Fitting an antibody to a helical patch on CdiI

How does a binder cover exposed aromatic rings when charged side chains stand all around them? That is the problem posed by this site on CdiI, a protein from Gammaproteobacteria. Its short helices mix phenylalanine and tyrosine with lysine, arginine and glutamate, and any charge that loses its water needs a new partner. The structures and binding effects described here were all predicted by computation, and none was measured.

The target sequence: MRYPCPCCGYLTFDEEPCGTYEICPVCYWEDDIAQNKDPDYDGGANGISLNNAKENFFKYGAIKREFLKNVRKPLDDESL

The starting antibody Fv: VH: QVQLVQSGAEVKKPGSSVKVSCKASGGDFSRSLLHWVRQAPGQGLEYLGYIINLIDLTNYNEKFKGRVTITADKSTSTAYMELSSLRSEDTAVYYCARSDVYDEDGRFNYWGQGTMVTVSS VL: DVVMTQSPLSLPVTLGQPASISCRSSQSLVDSDDDYYFYWFQQRPGQSPRRLIYKVSNRASGVPDRFSGSGSGTDFTLKISRVEAEDVGVYYCMQDDPILYTFGQGTKLEIK

Numbering is sequential along each chain. Antibody residues are labelled heavy or light, and unlabelled residues belong to CdiI. At the start, heavy CDR-H2 lay against Lys54, Glu55 and Phe58, CDR-H3 reached from Tyr10 to Tyr60, and light-chain aspartates paired with Lys59, Arg65 and Lys69.

The first round tried heavy Y102G in CDR-H3, which was predicted to be harmless, though no improvement. The tyrosine had rested against Tyr10 and Phe57, hydrogen bonding to Tyr10 and, through its backbone, to Lys73. Glycine instead made a backbone-to-backbone hydrogen bond with Phe58, apparently an even trade. The starting design stayed.

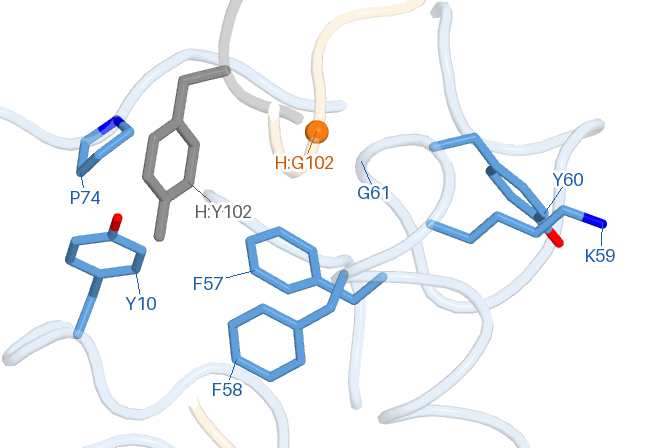
Heavy Y102G is shown near Tyr10, Phe57 and Phe58, with the old side chain gray, the new residue orange and the target blue. The close-ups each come from a single predicted structure, whose polar contacts are dashed; the text follows the consensus of the predictions, so the two can differ.

Round two combined heavy D103Y + heavy R107Y + light D97G, and expected affinity was about unchanged. In the two CDR3 loops, heavy Asp103 had grazed Lys73, heavy Arg107 had bonded to the Tyr60 backbone, and the backbone of light Asp97 had bonded to Lys59. The variant could not be placed reliably, so what replaced those contacts was unknown. It was not kept.

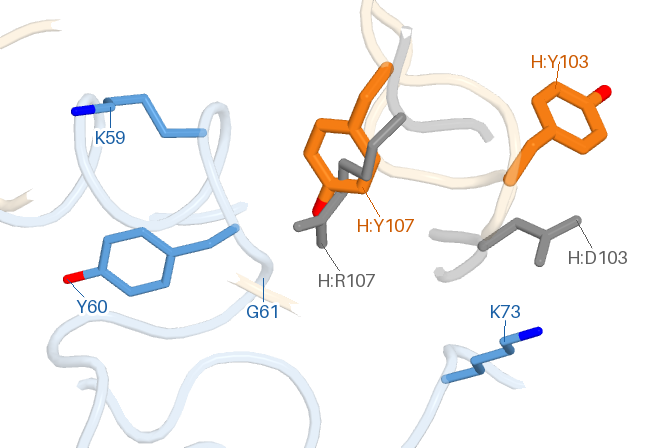
Heavy R107Y + heavy D103Y appear with Lys59, Tyr60 and Lys73.

Next came heavy R31L + heavy Y50P + light D33T, predicted to bind worse. This removed the side chains linking heavy Arg31 to the Cys8 backbone, heavy Tyr50 to Glu55, and light Asp33 to Lys69. Proline might also have distorted CDR-H2, but the new pose was uncertain and no single substitution could be blamed.

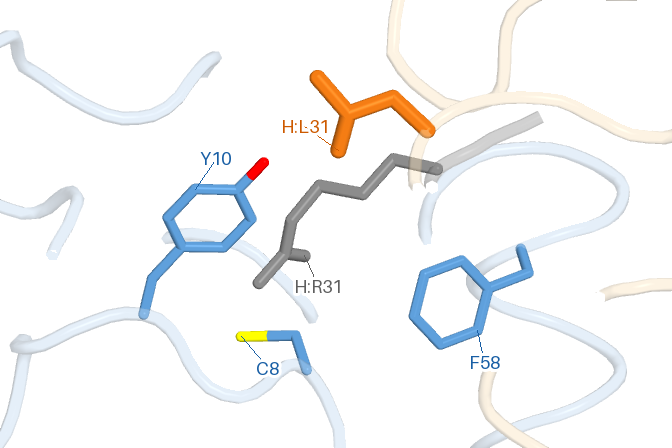
Heavy R31L is overlaid on the earlier pose, near Cys8, Tyr10 and Phe58.

Round four, heavy Y102F + light Y37W, made little difference to predicted binding. Lacking a hydroxyl, heavy Phe102 lost the hydrogen bond to Tyr10 but still lay against that ring and Phe57. In CDR-L1, light Trp37 stayed on Arg65 and exchanged Leu68 for Tyr60. Other aromatics seemed acceptable at both positions, but neither was adopted.

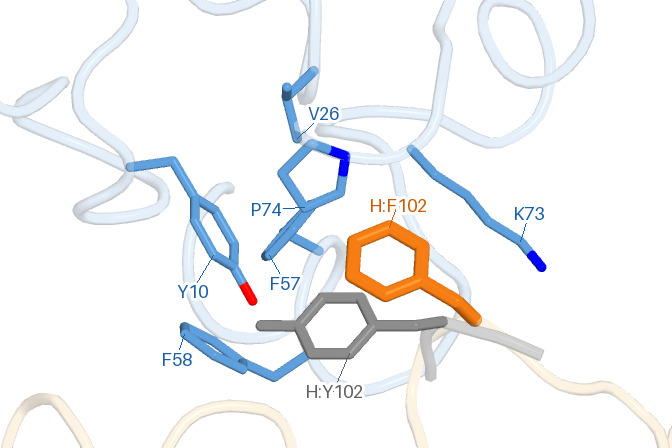
Heavy Y102F sits among Tyr10, Phe57, Lys73 and Pro74.

Heavy Y50R, tried alone in round five, was expected to reduce affinity. Arginine might seem a natural partner for Glu55, yet the model found no dependable pose for it. The tyrosine had offered that glutamate both a hydrogen bond and a ring to lean on, which suggests that fit mattered more than opposite charge.

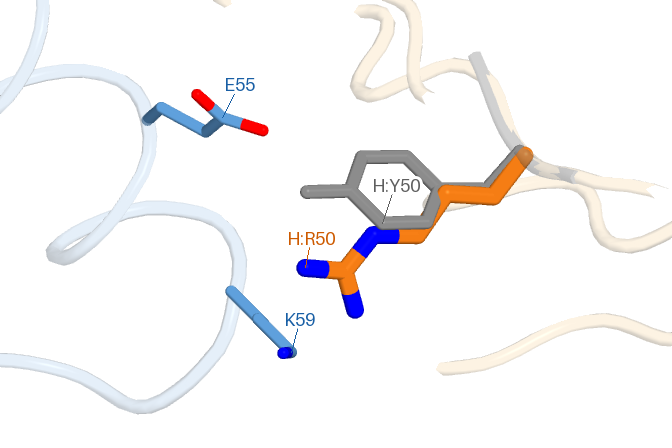
Heavy Y50R is superimposed on the earlier pose beside Glu55 and Lys59.

Round six changed CDR-H2 with heavy L54F + heavy I55R + heavy L57N, giving a variant less likely to bind, by the model. The original aliphatic side chains had touched Phe58, Lys54 and Glu55, respectively. Their replacements could not be located with confidence, though an arginine next to Lys54 would plausibly be repelled.

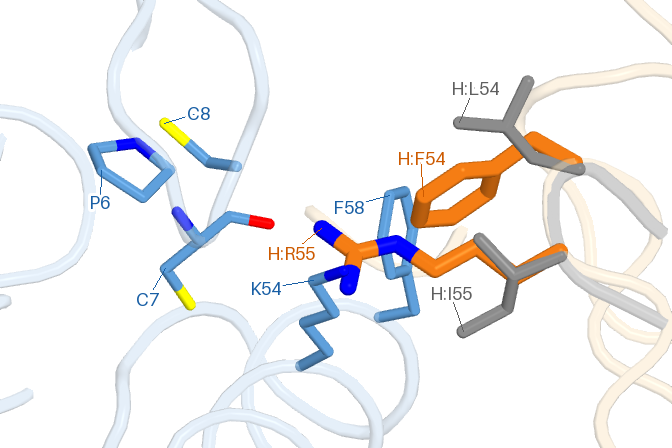
Heavy I55R + heavy L54F are laid onto the earlier pose near Cys8, Lys54 and Phe58.

In round seven, heavy L54I + heavy Y102G was predicted to bind better. Heavy Ile54 kept the contact with Phe58, and heavy Gly102 again bonded to the Phe58 backbone. Heavy Glu104 gained a salt bridge with Arg65, while contacts elsewhere with Cys8, Phe58 and Lys59 lapsed. Since glycine alone had been neutral, the gain probably involved the differently branched isoleucine, by itself or in partnership. This became the best design so far.

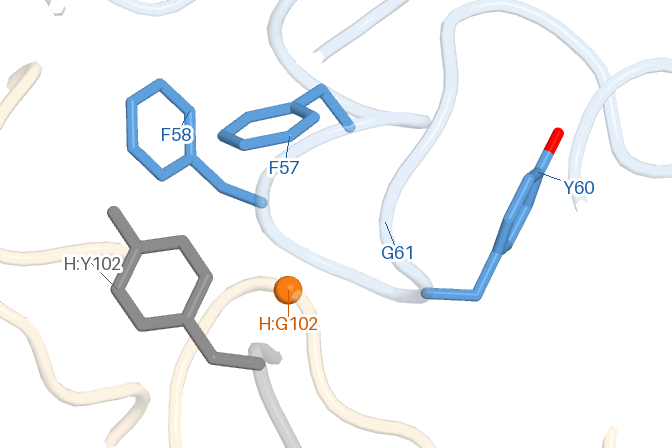
Heavy Y102G is seen near Phe57, Phe58 and Tyr60, with the old binder laid onto the new pose.

Round eight, light S32G + light Y37L + light D96E, was predicted to be harmful. Light Ser32 had hydrogen bonded to Glu66, light Tyr37 had lain against Arg65, and light Asp96 in CDR-L3 had bridged Lys59 and Arg65. Glutamate preserved the charge but may have overreached, or the lost ring or hydroxyl may have mattered. An unresolved pose left the question open.

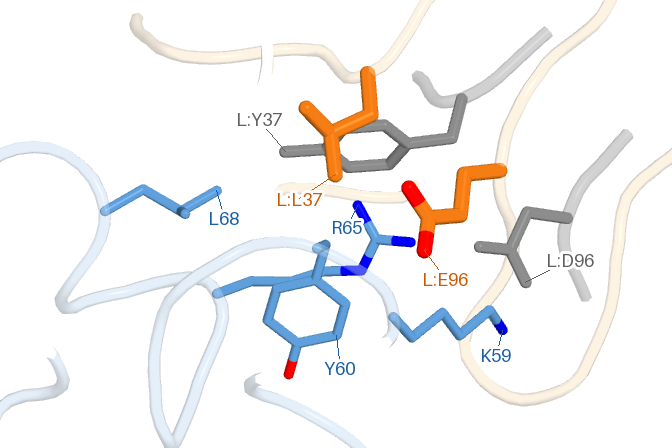
Light D96E + light Y37L are drawn with Lys59, Tyr60, Arg65 and Leu68.

Round nine made one CDR-L1 substitution, light D31S, which was expected to enhance affinity. Both aspartate and serine only brushed Arg65, so direct contact explained little. The neighbouring light Ser32, however, gained a hydrogen bond to the Glu66 backbone, perhaps because the loop settled differently. The serine was carried forward.

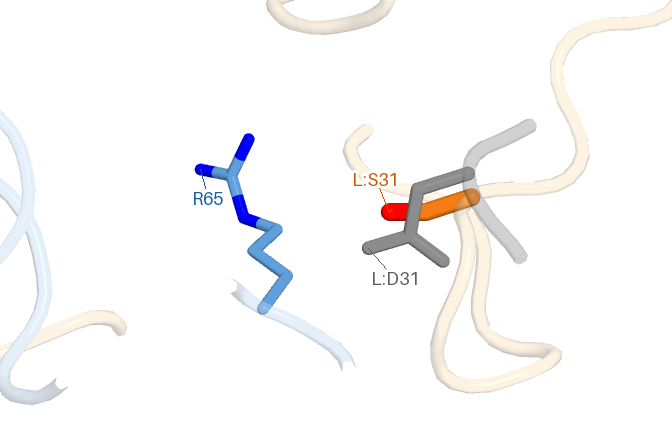
Light D31S is shown beside Arg65.

Heavy R31E in CDR-H1 followed, and was predicted to bind far worse. By then the arginine only skimmed Tyr10, and the glutamate variant had no trustworthy pose, so the contacts did not explain so large a drop. Reversing the charge may have upset longer-range electrostatics.

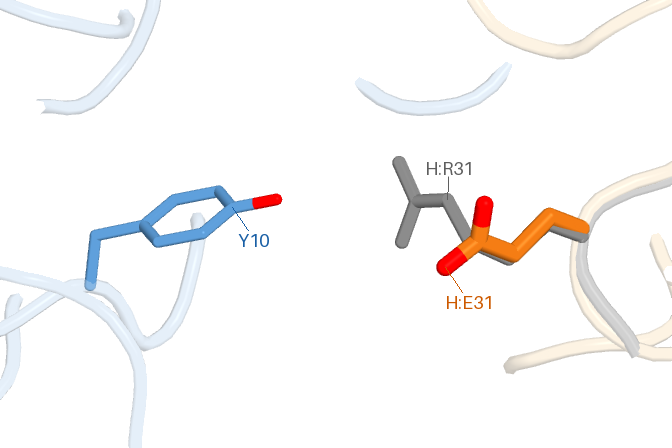
Heavy R31E is overlaid on the earlier pose next to Tyr10.

Round eleven brought heavy N53I + heavy R107L + light P98E, together predicted to be helpful. Heavy position 53 had no lasting target contact before or after, and heavy Leu107 gave up the arginine's bond to the Lys59 backbone. Light Pro98 had made no stable contact, whereas glutamate lay against both Tyr60 and Arg65, hydrogen bonding to the first and forming a salt bridge with the second. The backbone of light Asp96 also gained a bond to Arg65. A carboxylate serving two partners was the likeliest explanation, although it was never tested alone. All three substitutions were kept.

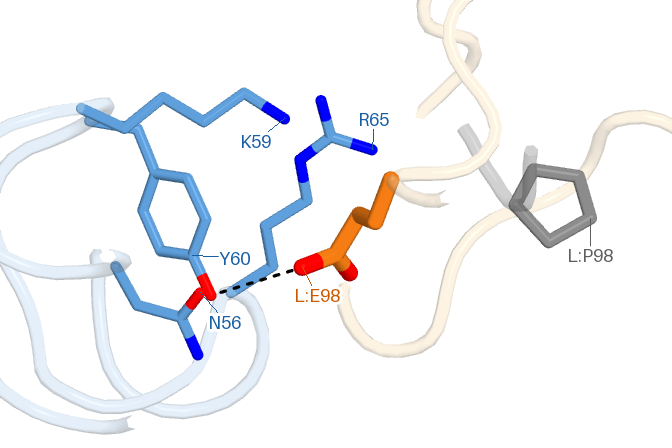
Light P98E appears with Lys59, Tyr60 and Arg65, the old binder laid onto the new pose.

With heavy E104T + light S31D + light D33N, round twelve was expected to reduce affinity. Heavy Thr104 still touched Tyr60 but lost the salt bridge to Arg65. Light Asp31 returned, and the bond from light Ser32 to the Glu66 backbone disappeared. Light Asn33 bonded to the backbone of Arg65, a residue the aspartate had simply leaned on, and reached Glu66 and Lys69, but this apparently did not compensate.

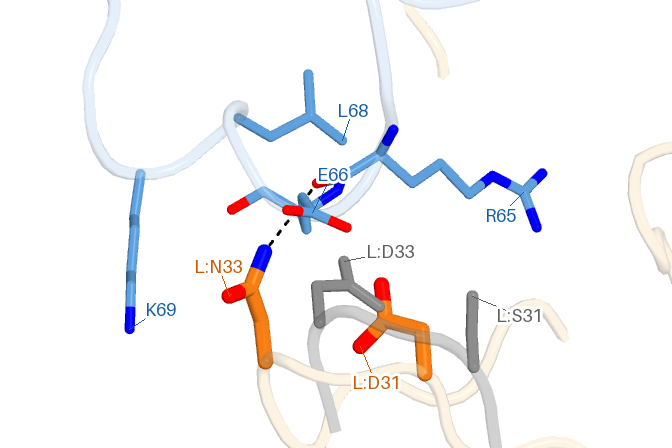
Light D33N + light S31D are shown with Arg65, Glu66 and Lys69.

Round thirteen tested heavy D103M, leaving the antibody less likely to bind, by the model. The residue itself merely swapped a glancing contact with Lys59 for one with Lys73. On either side, though, heavy Gly102 lost its bond to Phe58 and heavy Glu104 lost Tyr60 and Arg65. The long methionine seemed to have pulled CDR-H3 out of position.

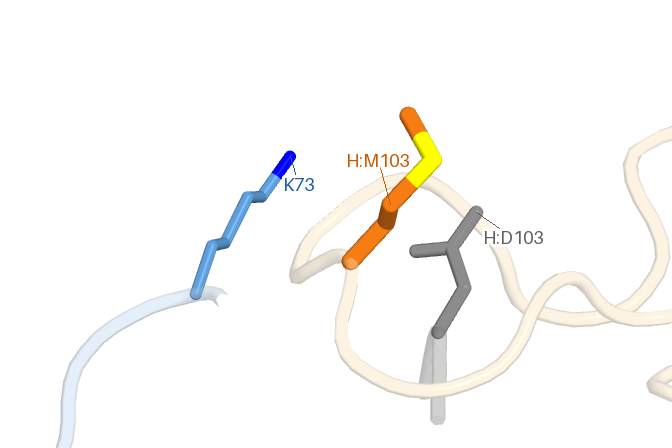
Heavy D103M is drawn near Lys73.

In round fourteen, heavy N59H + light E98W was predicted to bind worse. The histidine in CDR-H2 preserved the asparagine's hydrogen bond to Glu55. The tryptophan spread across Asn56, Tyr60, Lys64, Arg65 and Leu68, but Arg65 lost its salt bridges to both light Glu98 and heavy Glu104. Broader coverage was seemingly a poor exchange for paired charges.

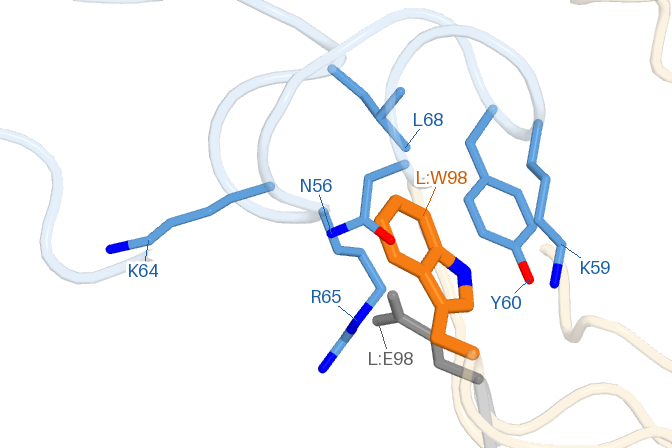
Light E98W lies among Asn56, Tyr60, Lys64, Arg65 and Leu68.

Round fifteen, heavy L33I + heavy L57T + heavy D103T, was expected to enhance affinity. Heavy Ile33 and heavy Thr57 kept the leucines' contacts with Lys59 and Glu55, respectively. Heavy Thr103 turned a marginal contact with Lys59 into a backbone-to-backbone hydrogen bond, although light Asp96 lost its salt bridge to that lysine. Compact, branched threonine may have steadied the loop where methionine had disturbed it, but the credit could not be divided. The trio joined the best design so far.

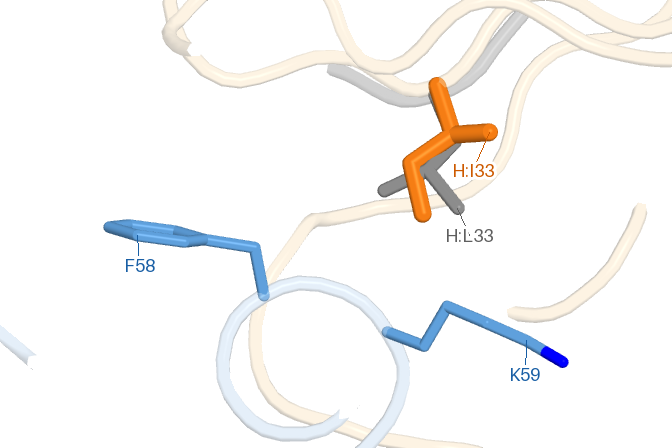
Heavy L33I is shown with Phe58 and Lys59.

Round sixteen tried heavy R31K + heavy E104T, with about the same predicted binding. Heavy Lys31 kept the positive charge while losing faint contacts with Tyr10 and Phe58. Heavy Thr104 gave up the salt bridge to Arg65, but light Ser31 gained a hydrogen bond to that arginine, possibly offsetting the loss. Neither substitution was retained.

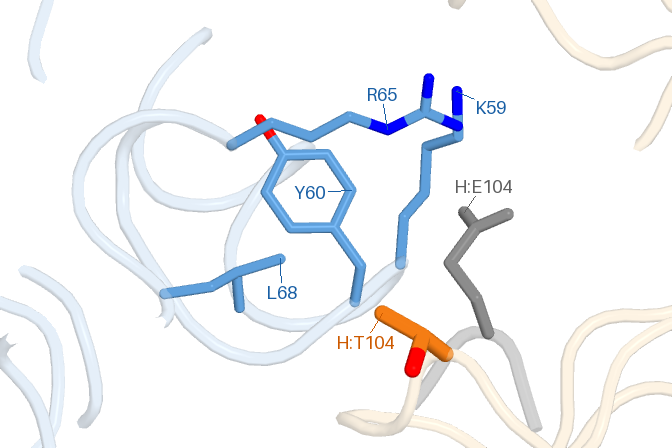
Heavy E104T appears with Tyr60, Arg65 and Leu68.

The best design overall was therefore that of round fifteen, predicted to bind far better than the start, with a confidently modelled interface. It carried L33I + N53I + L54I + L57T + Y102G + D103T + R107L in the heavy chain and D31S + P98E in the light chain.

Its sequence: VH: QVQLVQSGAEVKKPGSSVKVSCKASGGDFSRSILHWVRQAPGQGLEYLGYIIIIIDTTNYNEKFKGRVTITADKSTSTAYMELSSLRSEDTAVYYCARSDVGTEDGLFNYWGQGTMVTVSS VL: DVVMTQSPLSLPVTLGQPASISCRSSQSLVSSDDDYYFYWFQQRPGQSPRRLIYKVSNRASGVPDRFSGSGSGTDFTLKISRVEAEDVGVYYCMQDDEILYTFGQGTKLEIK

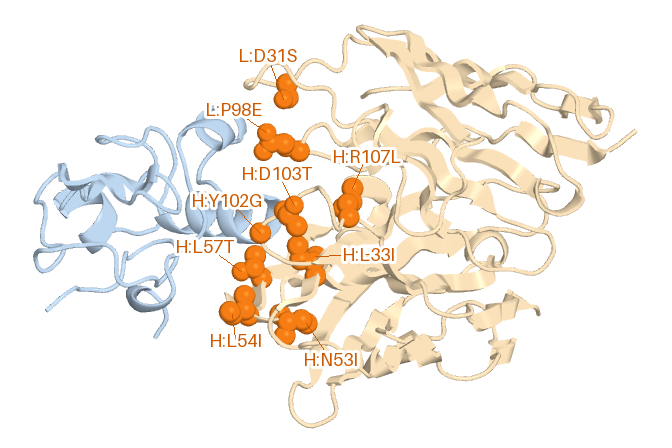
The whole final complex shows CdiI in pale blue and the antibody in pale orange, with side chains that differ from the start as orange spheres.

So what did this target want? Around Phe58, the predictions favored aliphatic side chains at heavy positions 52, 54, 55 and 101, with heavy Ile33 against Lys59. At Glu55 they favored neutral hydrogen-bond donors, heavy Tyr50 and heavy Asn59. Small residues at heavy positions 102 and 103 suited backbone pairing with Phe58 and Lys59. Around Tyr60 and Arg65, they favored the carboxylates of light Asp96 and light Glu98, supported by an aromatic ring at light position 37, a neutral serine at light position 31 and, less strictly, heavy Glu104.

The clearest things to avoid, by the model, were glutamate at heavy position 31, arginine at heavy position 50 and methionine at heavy position 103. Combined substitutions also cautioned against adding bulk and positive charge near Lys54 and Phe58, and against trading a salt bridge to Arg65 for a larger ring.